User: How does a binder grip a surface crowded with lysines and arginines, with a methionine and some exposed backbone among them? The target is an Acetobacter NifU N-terminal domain protein.

Target: MTQTVPDSDALYDRVIMERARAPQYAGKLEAPSVQGEGKNPMCGDKTRVDIALDATHIQSVRHTTRGCAICAAAADLMAQQVSGLDVAQAVSLSGRFSAMLVGEASPAAPADTSLGPLEVFQPLRSHKARIRCAELPWIALKEALSHADV

Starting minibinder: HLSREERRRLFRRLLRQLEREYEREREAKWRRQAEDFEDEDEDEEEFERNFRRHFRRDFEDNRPYFEREARRLLRRLLQ

In silico complex, binder last:
């Protein structure tokens, strides 16, 4: 399936809209190991993350998100990308994602970076007010994982 | 055979239709998800205000996506 890039002024990729409108990881786990929540008081975005762990292995992740398209898509792609990872890997991915959004644009970060599908959020570097929307699900993830101390 | 002005009017009508459909879809999701967060302090008037503010920004952020869809629909109608 070939997708053309939207108009040059587009903030969002088609992937963002698709995931926001038809998320693949939305919902609750019946018996989560840990849970976390993130809220953005400035705009009212909210997300809750359920995680099923086997020791330090992330078996599955689900989210319940009430927010803008960026927040909803970020939650869904986060859940996709961290499922199957070890906790340490998920935390590392969170740090790399945040660096992409809040750091300087790096000329050494080509299309084959370790962020995979999360790269669709790169245009948010130019839209600082919307960066919090994309980070909210990761705040919830890290809160959930903080409850997993063994 | 439509003039340029008639095409612009049809485009705007299609775009408004897409906006209303998106609004209904988003509001329905917001209402279902409100139960999951148990925000007992949000009454119906506050919900409506929060949703309208949020939706306006969300739609404007994605306007190029909806404009592309409206142009695609316009092309099909004019074929």
């Amino acid at each position: 399936m070939t997708q053309t890039v939207p108009d040059s002024d587009a903030l969002y990729d088609r992937v963002i809209m698709e995931r926001a409108r038809a998320p693949q990881y939305a919902g609750k786990l019946e018996a989560p190991s840990v849970q976390g929540e993130g809220k953005n008081p400035m705009c009212g975005d909210k997300t809750r993350v359920d995680i099923a762990l086997d020791a330090t292995h992330i078996q599955s992740v689900r989210h319940t998100t009430r927010g803008c398209a960026i927040c909803a898509a970020a939650a869904d792609l986060m859940a996709q990308q961290v499922s199957g990872l070890d906790v340490a890997q998920a935390v590392s991915l969170s740090g790399r994602f945040s660096a992409m959004l809040v750091g300087e644009a790096s000329p050494a970060a080509p299309a084959d970076t370790s962020l995979g599908p999360l790269e669709v959020f790169q245009p948010l570097r130019s839209h600082k007010a919307r960066i919090r929307c994309a980070e909210l699900p990761w705040i919830a993830l890290k809160e959930a994982l903080s409850h997993a101390d063994v | 055979h439509l003039s340029r002005e008639e095409r612009r009017r049809l485009f705007r009508r299609l775009l408004r239709q897409l906006e209303r459909e998106y609004e209904r879809e988003r509001e329905a999701k917001w209402r279902r998800q409100a139960e999951d967060f148990e925000d007992e302090d949000e009454d119906e008037e506050e919900f409506e205000r929060n949703f309208r503010r949020h939706f306006r920004r969300d739609f404007e952020d994605n306007r190029p996506y909806f404009e592309r869809e409206a142009r695609r629909l316009l092309r099909r109608l004019l074929q």

Expert: It has to accommodate the charges while covering the nonpolar patches. All structures and binding effects here are computed predictions, not experimental measurements.

User: Binder F37 rests against target K46, T47, R48 and T64. Would F37Y bind better or worse?

Expert: Worse, by prediction. Tyrosine hydrogen-bonds to the target's R48 backbone but loses T47 and T64, apparently a poor trade.

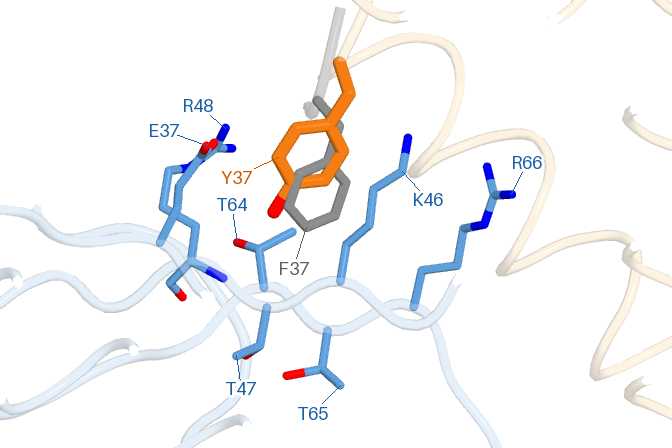
F37Y, old side chain gray and new orange, with target K46, R48 and T64 in blue. In every panel, a dashed line is a polar contact in that particular model; the description keeps to bonds found in a majority of the models.

User: Binder Y22 touches target M17 and R21, Q33 bonds to target T65's backbone, and D39 pairs with target K46. Does Y22R/Q33R/D39E gain or lose affinity?

Expert: It is predicted to lose a great deal. No reliable pose emerges, so contacts cannot single out a swap.

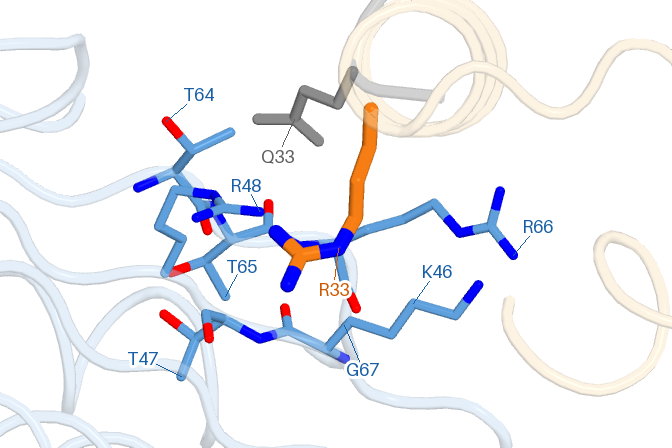
Q33R laid onto the earlier design's pose, with target T64, T65 and R66.

User: Binder A34 grazes target R66, and N62 lies against target Y12 and M17. Does A34I/N62K weaken or strengthen binding?

Expert: It sharply weakens predicted binding, leaving the placement uncertain. Lysine may suit that largely nonpolar patch poorly, but neither swap is isolated.

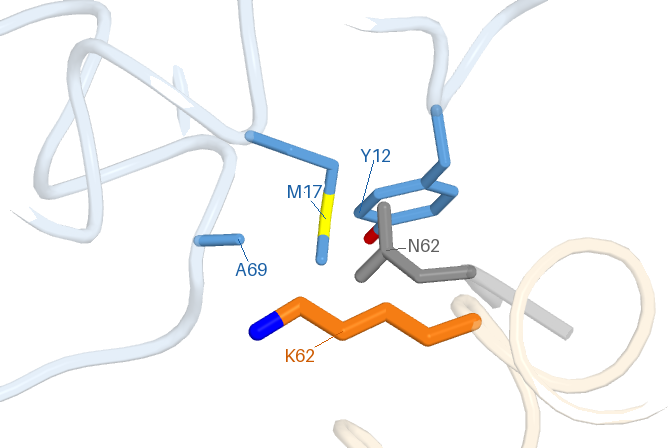
N62K with target Y12, M17 and A69.

User: P64, in the binder's second helix, just brushes target A10. Does P64G bind more tightly?

Expert: Yes, in the prediction, making it the best design so far. Glycine only skims target D13, so removing proline may help by relieving strain in the helix.

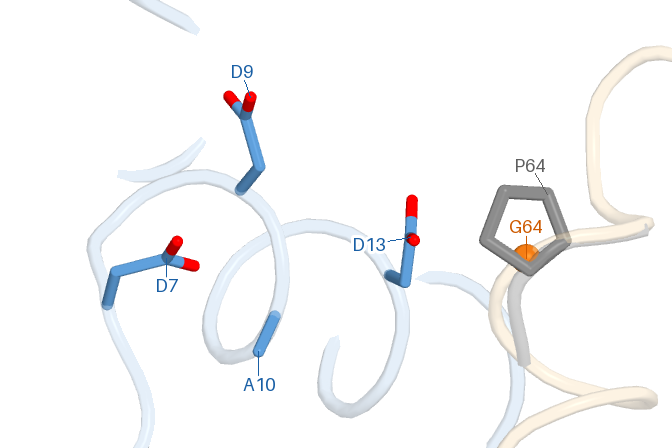
P64G with target A10 and D13.

User: In the binder's first helix, E25 forms a salt bridge with target R21, and R26 bonds to target G67's backbone. What's the verdict on adding E25L/R26D?

Expert: Unfavorable: far weaker predicted binding. Neither new residue keeps a stable contact, and the second helix's contacts shift. Losing the salt bridge plausibly contributes.

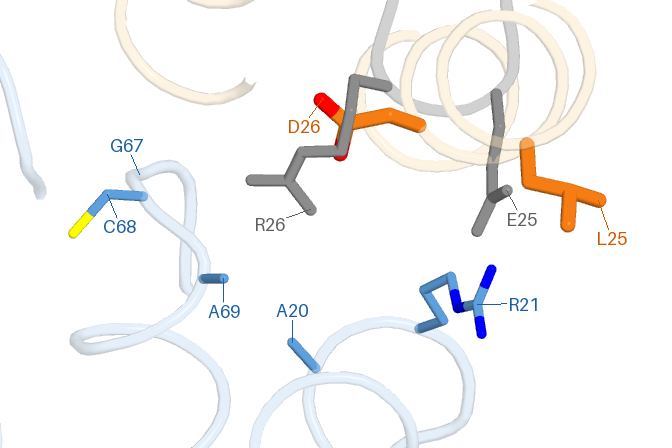
E25L and R26D with target R21 and G67.

User: Binder Y22 covers target M17 and R21, and F37 the strands around target K46. Does Y22F/F37Y improve binding, or is it a liability?

Expert: It's a severe predicted liability, with no dependable pose. F37Y is unfavorable alone, but Y22F's share is unknown.

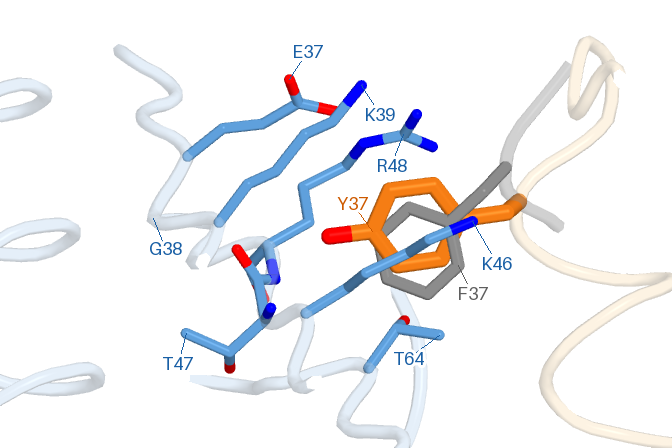
F37Y with target K46, T47, R48 and T64.

User: Binder E21 has no lasting target contact. Would E21Q bind better or worse?

Expert: Neither; predicted binding is about the same. Glutamine also stays clear of the target, and the swap isn't kept.

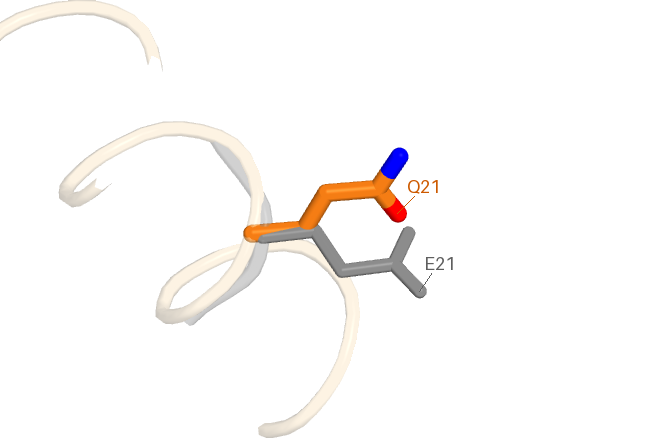
E21Q, with no target residue near enough to draw.

User: Does E25A, replacing the partner of target R21, gain or lose affinity?

Expert: It is expected to lose heavily. Alanine still touches R21 but cannot pair with its charge, which suggests that the carboxylate is what counts.

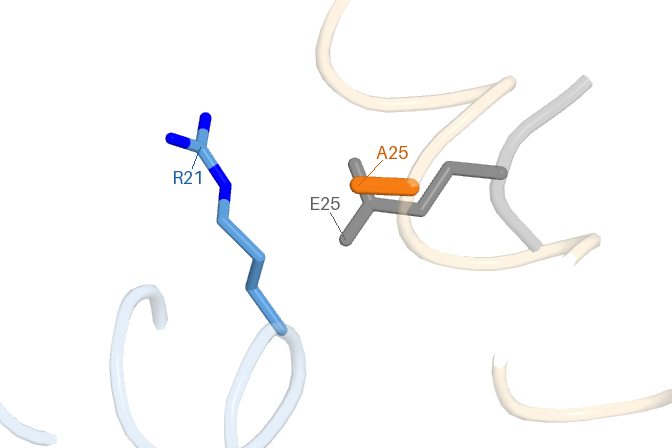
E25A with target R21.

User: Binder Q33 lies along target T65 and R66, bonding to T65's backbone. Does Q33R alone weaken or strengthen binding?

Expert: Neither; modelled binding is steady, so Q33 stays. Arginine drops the hydrogen bond but adds packing on target T64, perhaps an even exchange.

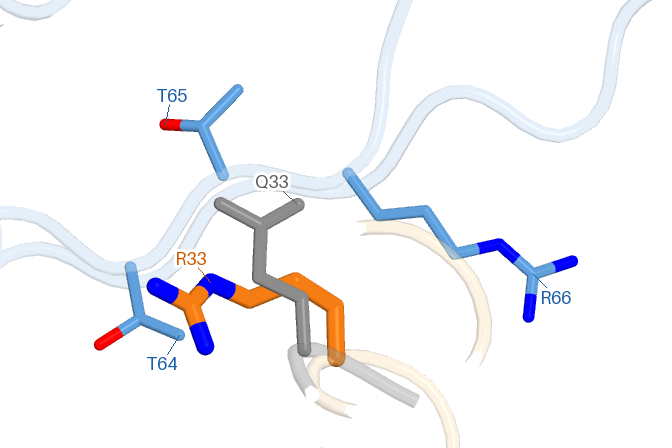
Q33R with target T64, T65 and R66.

User: Binder G64 skims target D13, and F66 rests on target M17. Does G64R/F66Y bind more tightly?

Expert: No; computed binding is much weaker. Both contacts persist, while binder E25 loses its packing on target R21. That hardly explains so large a drop.

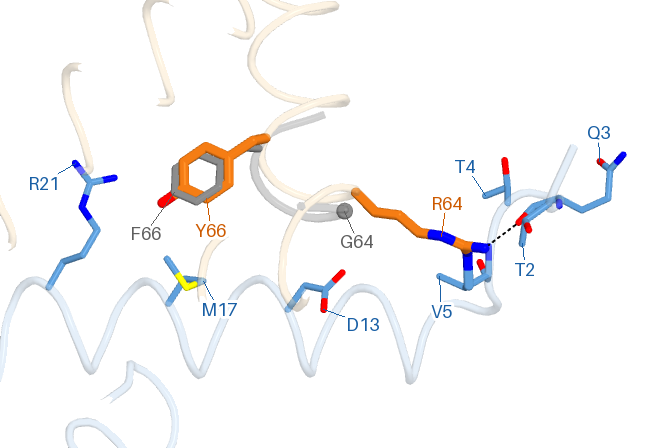
G64R and F66Y with target D13, M17 and R21.

User: Binder R7 has no stable partner, D58 touches target C68 and bonds to A69's backbone, and Y65 covers target D13, R14 and M17. What's the verdict on R7L/D58L/Y65M?

Expert: Unfavorable: much weaker predicted binding, without a trustworthy pose. Leucine's side chain cannot hydrogen-bond and methionine lacks tyrosine's broad ring; either could matter.

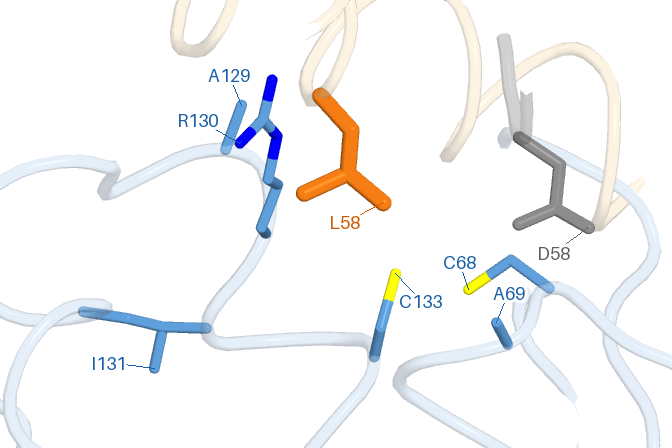
D58L laid onto the earlier design's pose, with target C68, A69 and R130.

User: Take binder Y22 on target M17 and R21 again, and F37 on the target's strands. Is Y22F/F37L an improvement or a liability?

Expert: A predicted liability. F22 keeps both partners, but L37 loses target T47 and R48, and binder D36 loses its salt bridge to target K28. A flat ring probably spans the strands better, though Y22F may contribute.

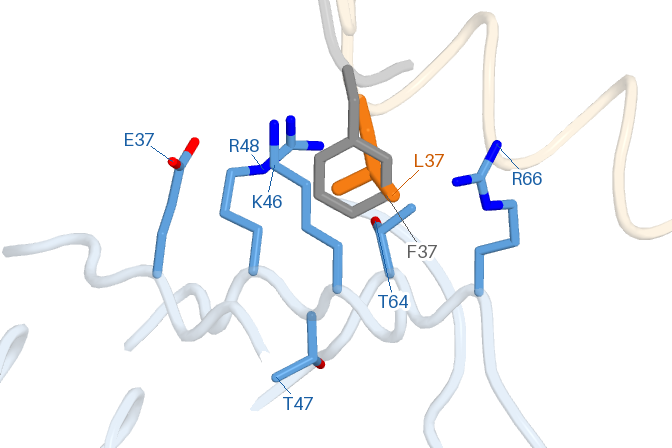
F37L with target K46, T47, R48 and T64.

User: Binder A34 scarcely reaches target R66. Would A34Q bind better or worse?

Expert: About the same, by prediction. Glutamine's contact is just as marginal, and A34 stays.

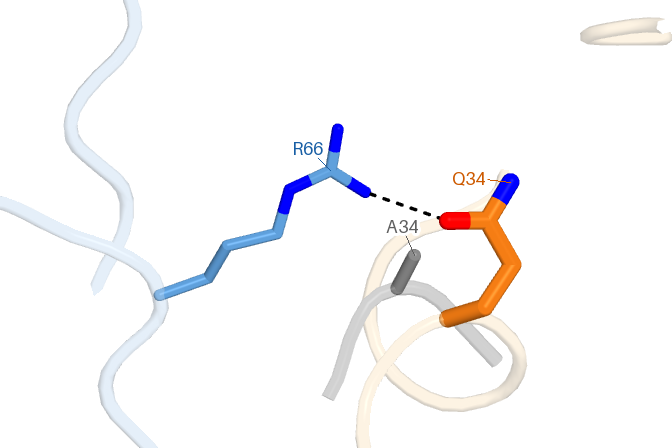
A34Q with target R66.

User: In the best design so far, Q33 bonds to target T65, loop residue D39 now pairs with target K39, and D61 pairs with target R130. Does Q33R/D39E/D61Q gain or lose affinity?

Expert: It is predicted to gain, and all three swaps carry forward. R33 keeps the T65 backbone bond, Q61 packs against R130 with a backbone hydrogen bond, and E39 bridges target K46 and R66, while binder E42 releases R66. Glutamate's longer reach may help, though no mutant isolates it. The result also casts suspicion on Y22R, which accompanies Q33R and D39E in the earlier mutant and puts a positive charge near target R21.

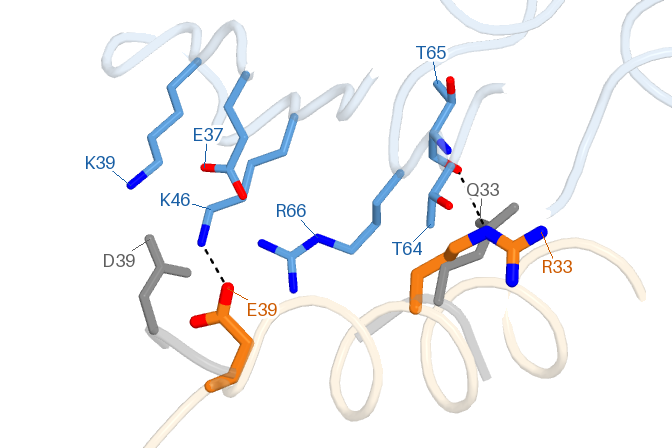
Q33R and D39E with target K39, K46, T65 and R66.

User: Binder R26 bonds to target G67's backbone, while loop residue E38 has no regular partner. Does R26Q/E38G weaken or strengthen binding?

Expert: It strengthens modelled binding, and both swaps are kept. Q26 only brushes G67 and G38 makes no stable contact, so contacts don't explain the gain. Less positive charge near a basic target, or a more flexible loop, might.

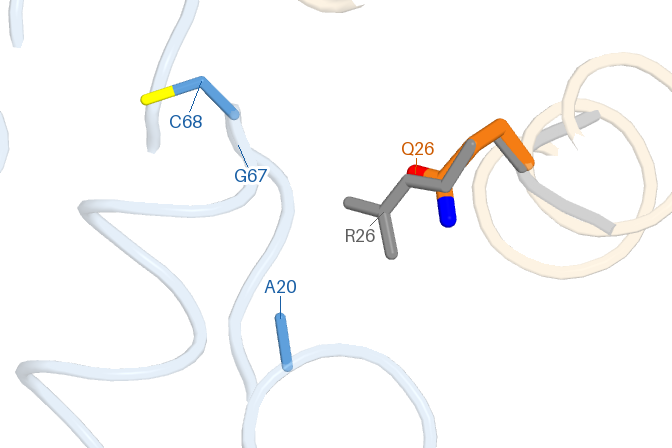
R26Q with target A20, G67 and C68.

User: Binder E19, E40 and R72 lack persistent target contacts. Does E19K/E40D/R72E bind more tightly?

Expert: No, predicted binding is essentially unchanged, probably because the replacements also stay off the interface. They aren't kept.

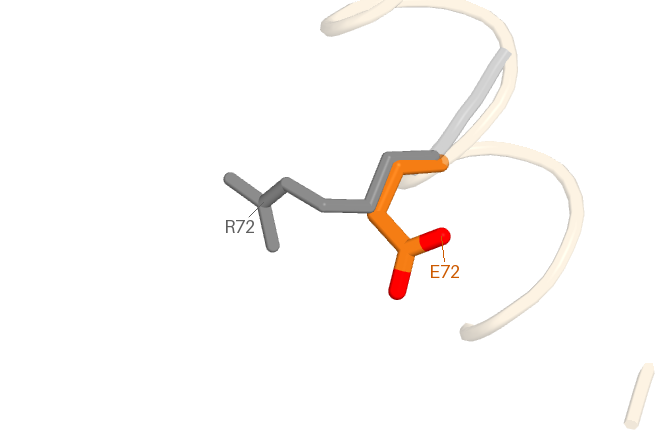
R72E, with no target residue near enough to draw.

User: Which design is best overall?

Expert: The one carrying R26Q, Q33R, E38G, D39E, D61Q and P64G. It is predicted to bind far better than the start, with a confidently modelled interface.

Its sequence: HLSREERRRLFRRLLRQLEREYEREQEAKWRRRAEDFGEEDEDEEEFERNFRRHFRRDFEQNRGYFEREARRLLRRLLQ

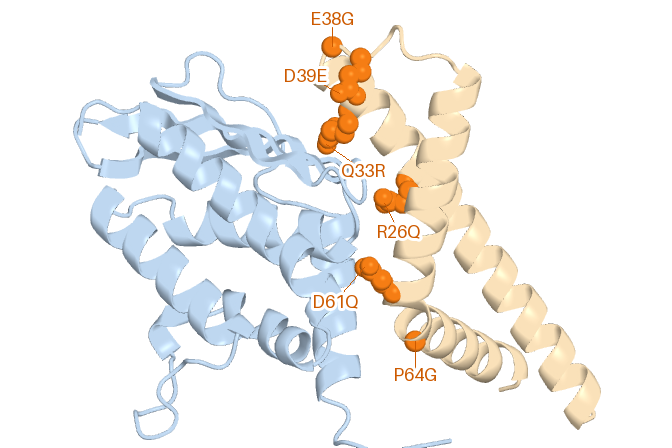
The final complex, target pale blue and binder pale orange, with side chains changed from the start as orange spheres.

User: So what does this target want from a binder?

Expert: The predictions favor acids placed against its basic residues: binder E25 on target R21 most clearly, then D36 on target K28 and E39 between target K46 and R66. Not every charge needs pairing, since neutral Q61 serves beside target R130.

They also favor aromatic packing, with binder F37 across the target's strands, W30 on target R66, and Y22, Y65 and F66 around target M17, alongside neutral N62. Polar binder residues K29, R33 and D58 bond to the target backbone at A20, T65 and A69, respectively. Several of these roles rest on modelled contacts alone. At binder position 64, glycine is preferred to proline.

The predictions argue against removing the binder's acid at 25 or putting tyrosine at 37. Less certainly, because the swaps come in combinations, they disfavor leucine at 37 or 58 and positive charges at 22 or 62.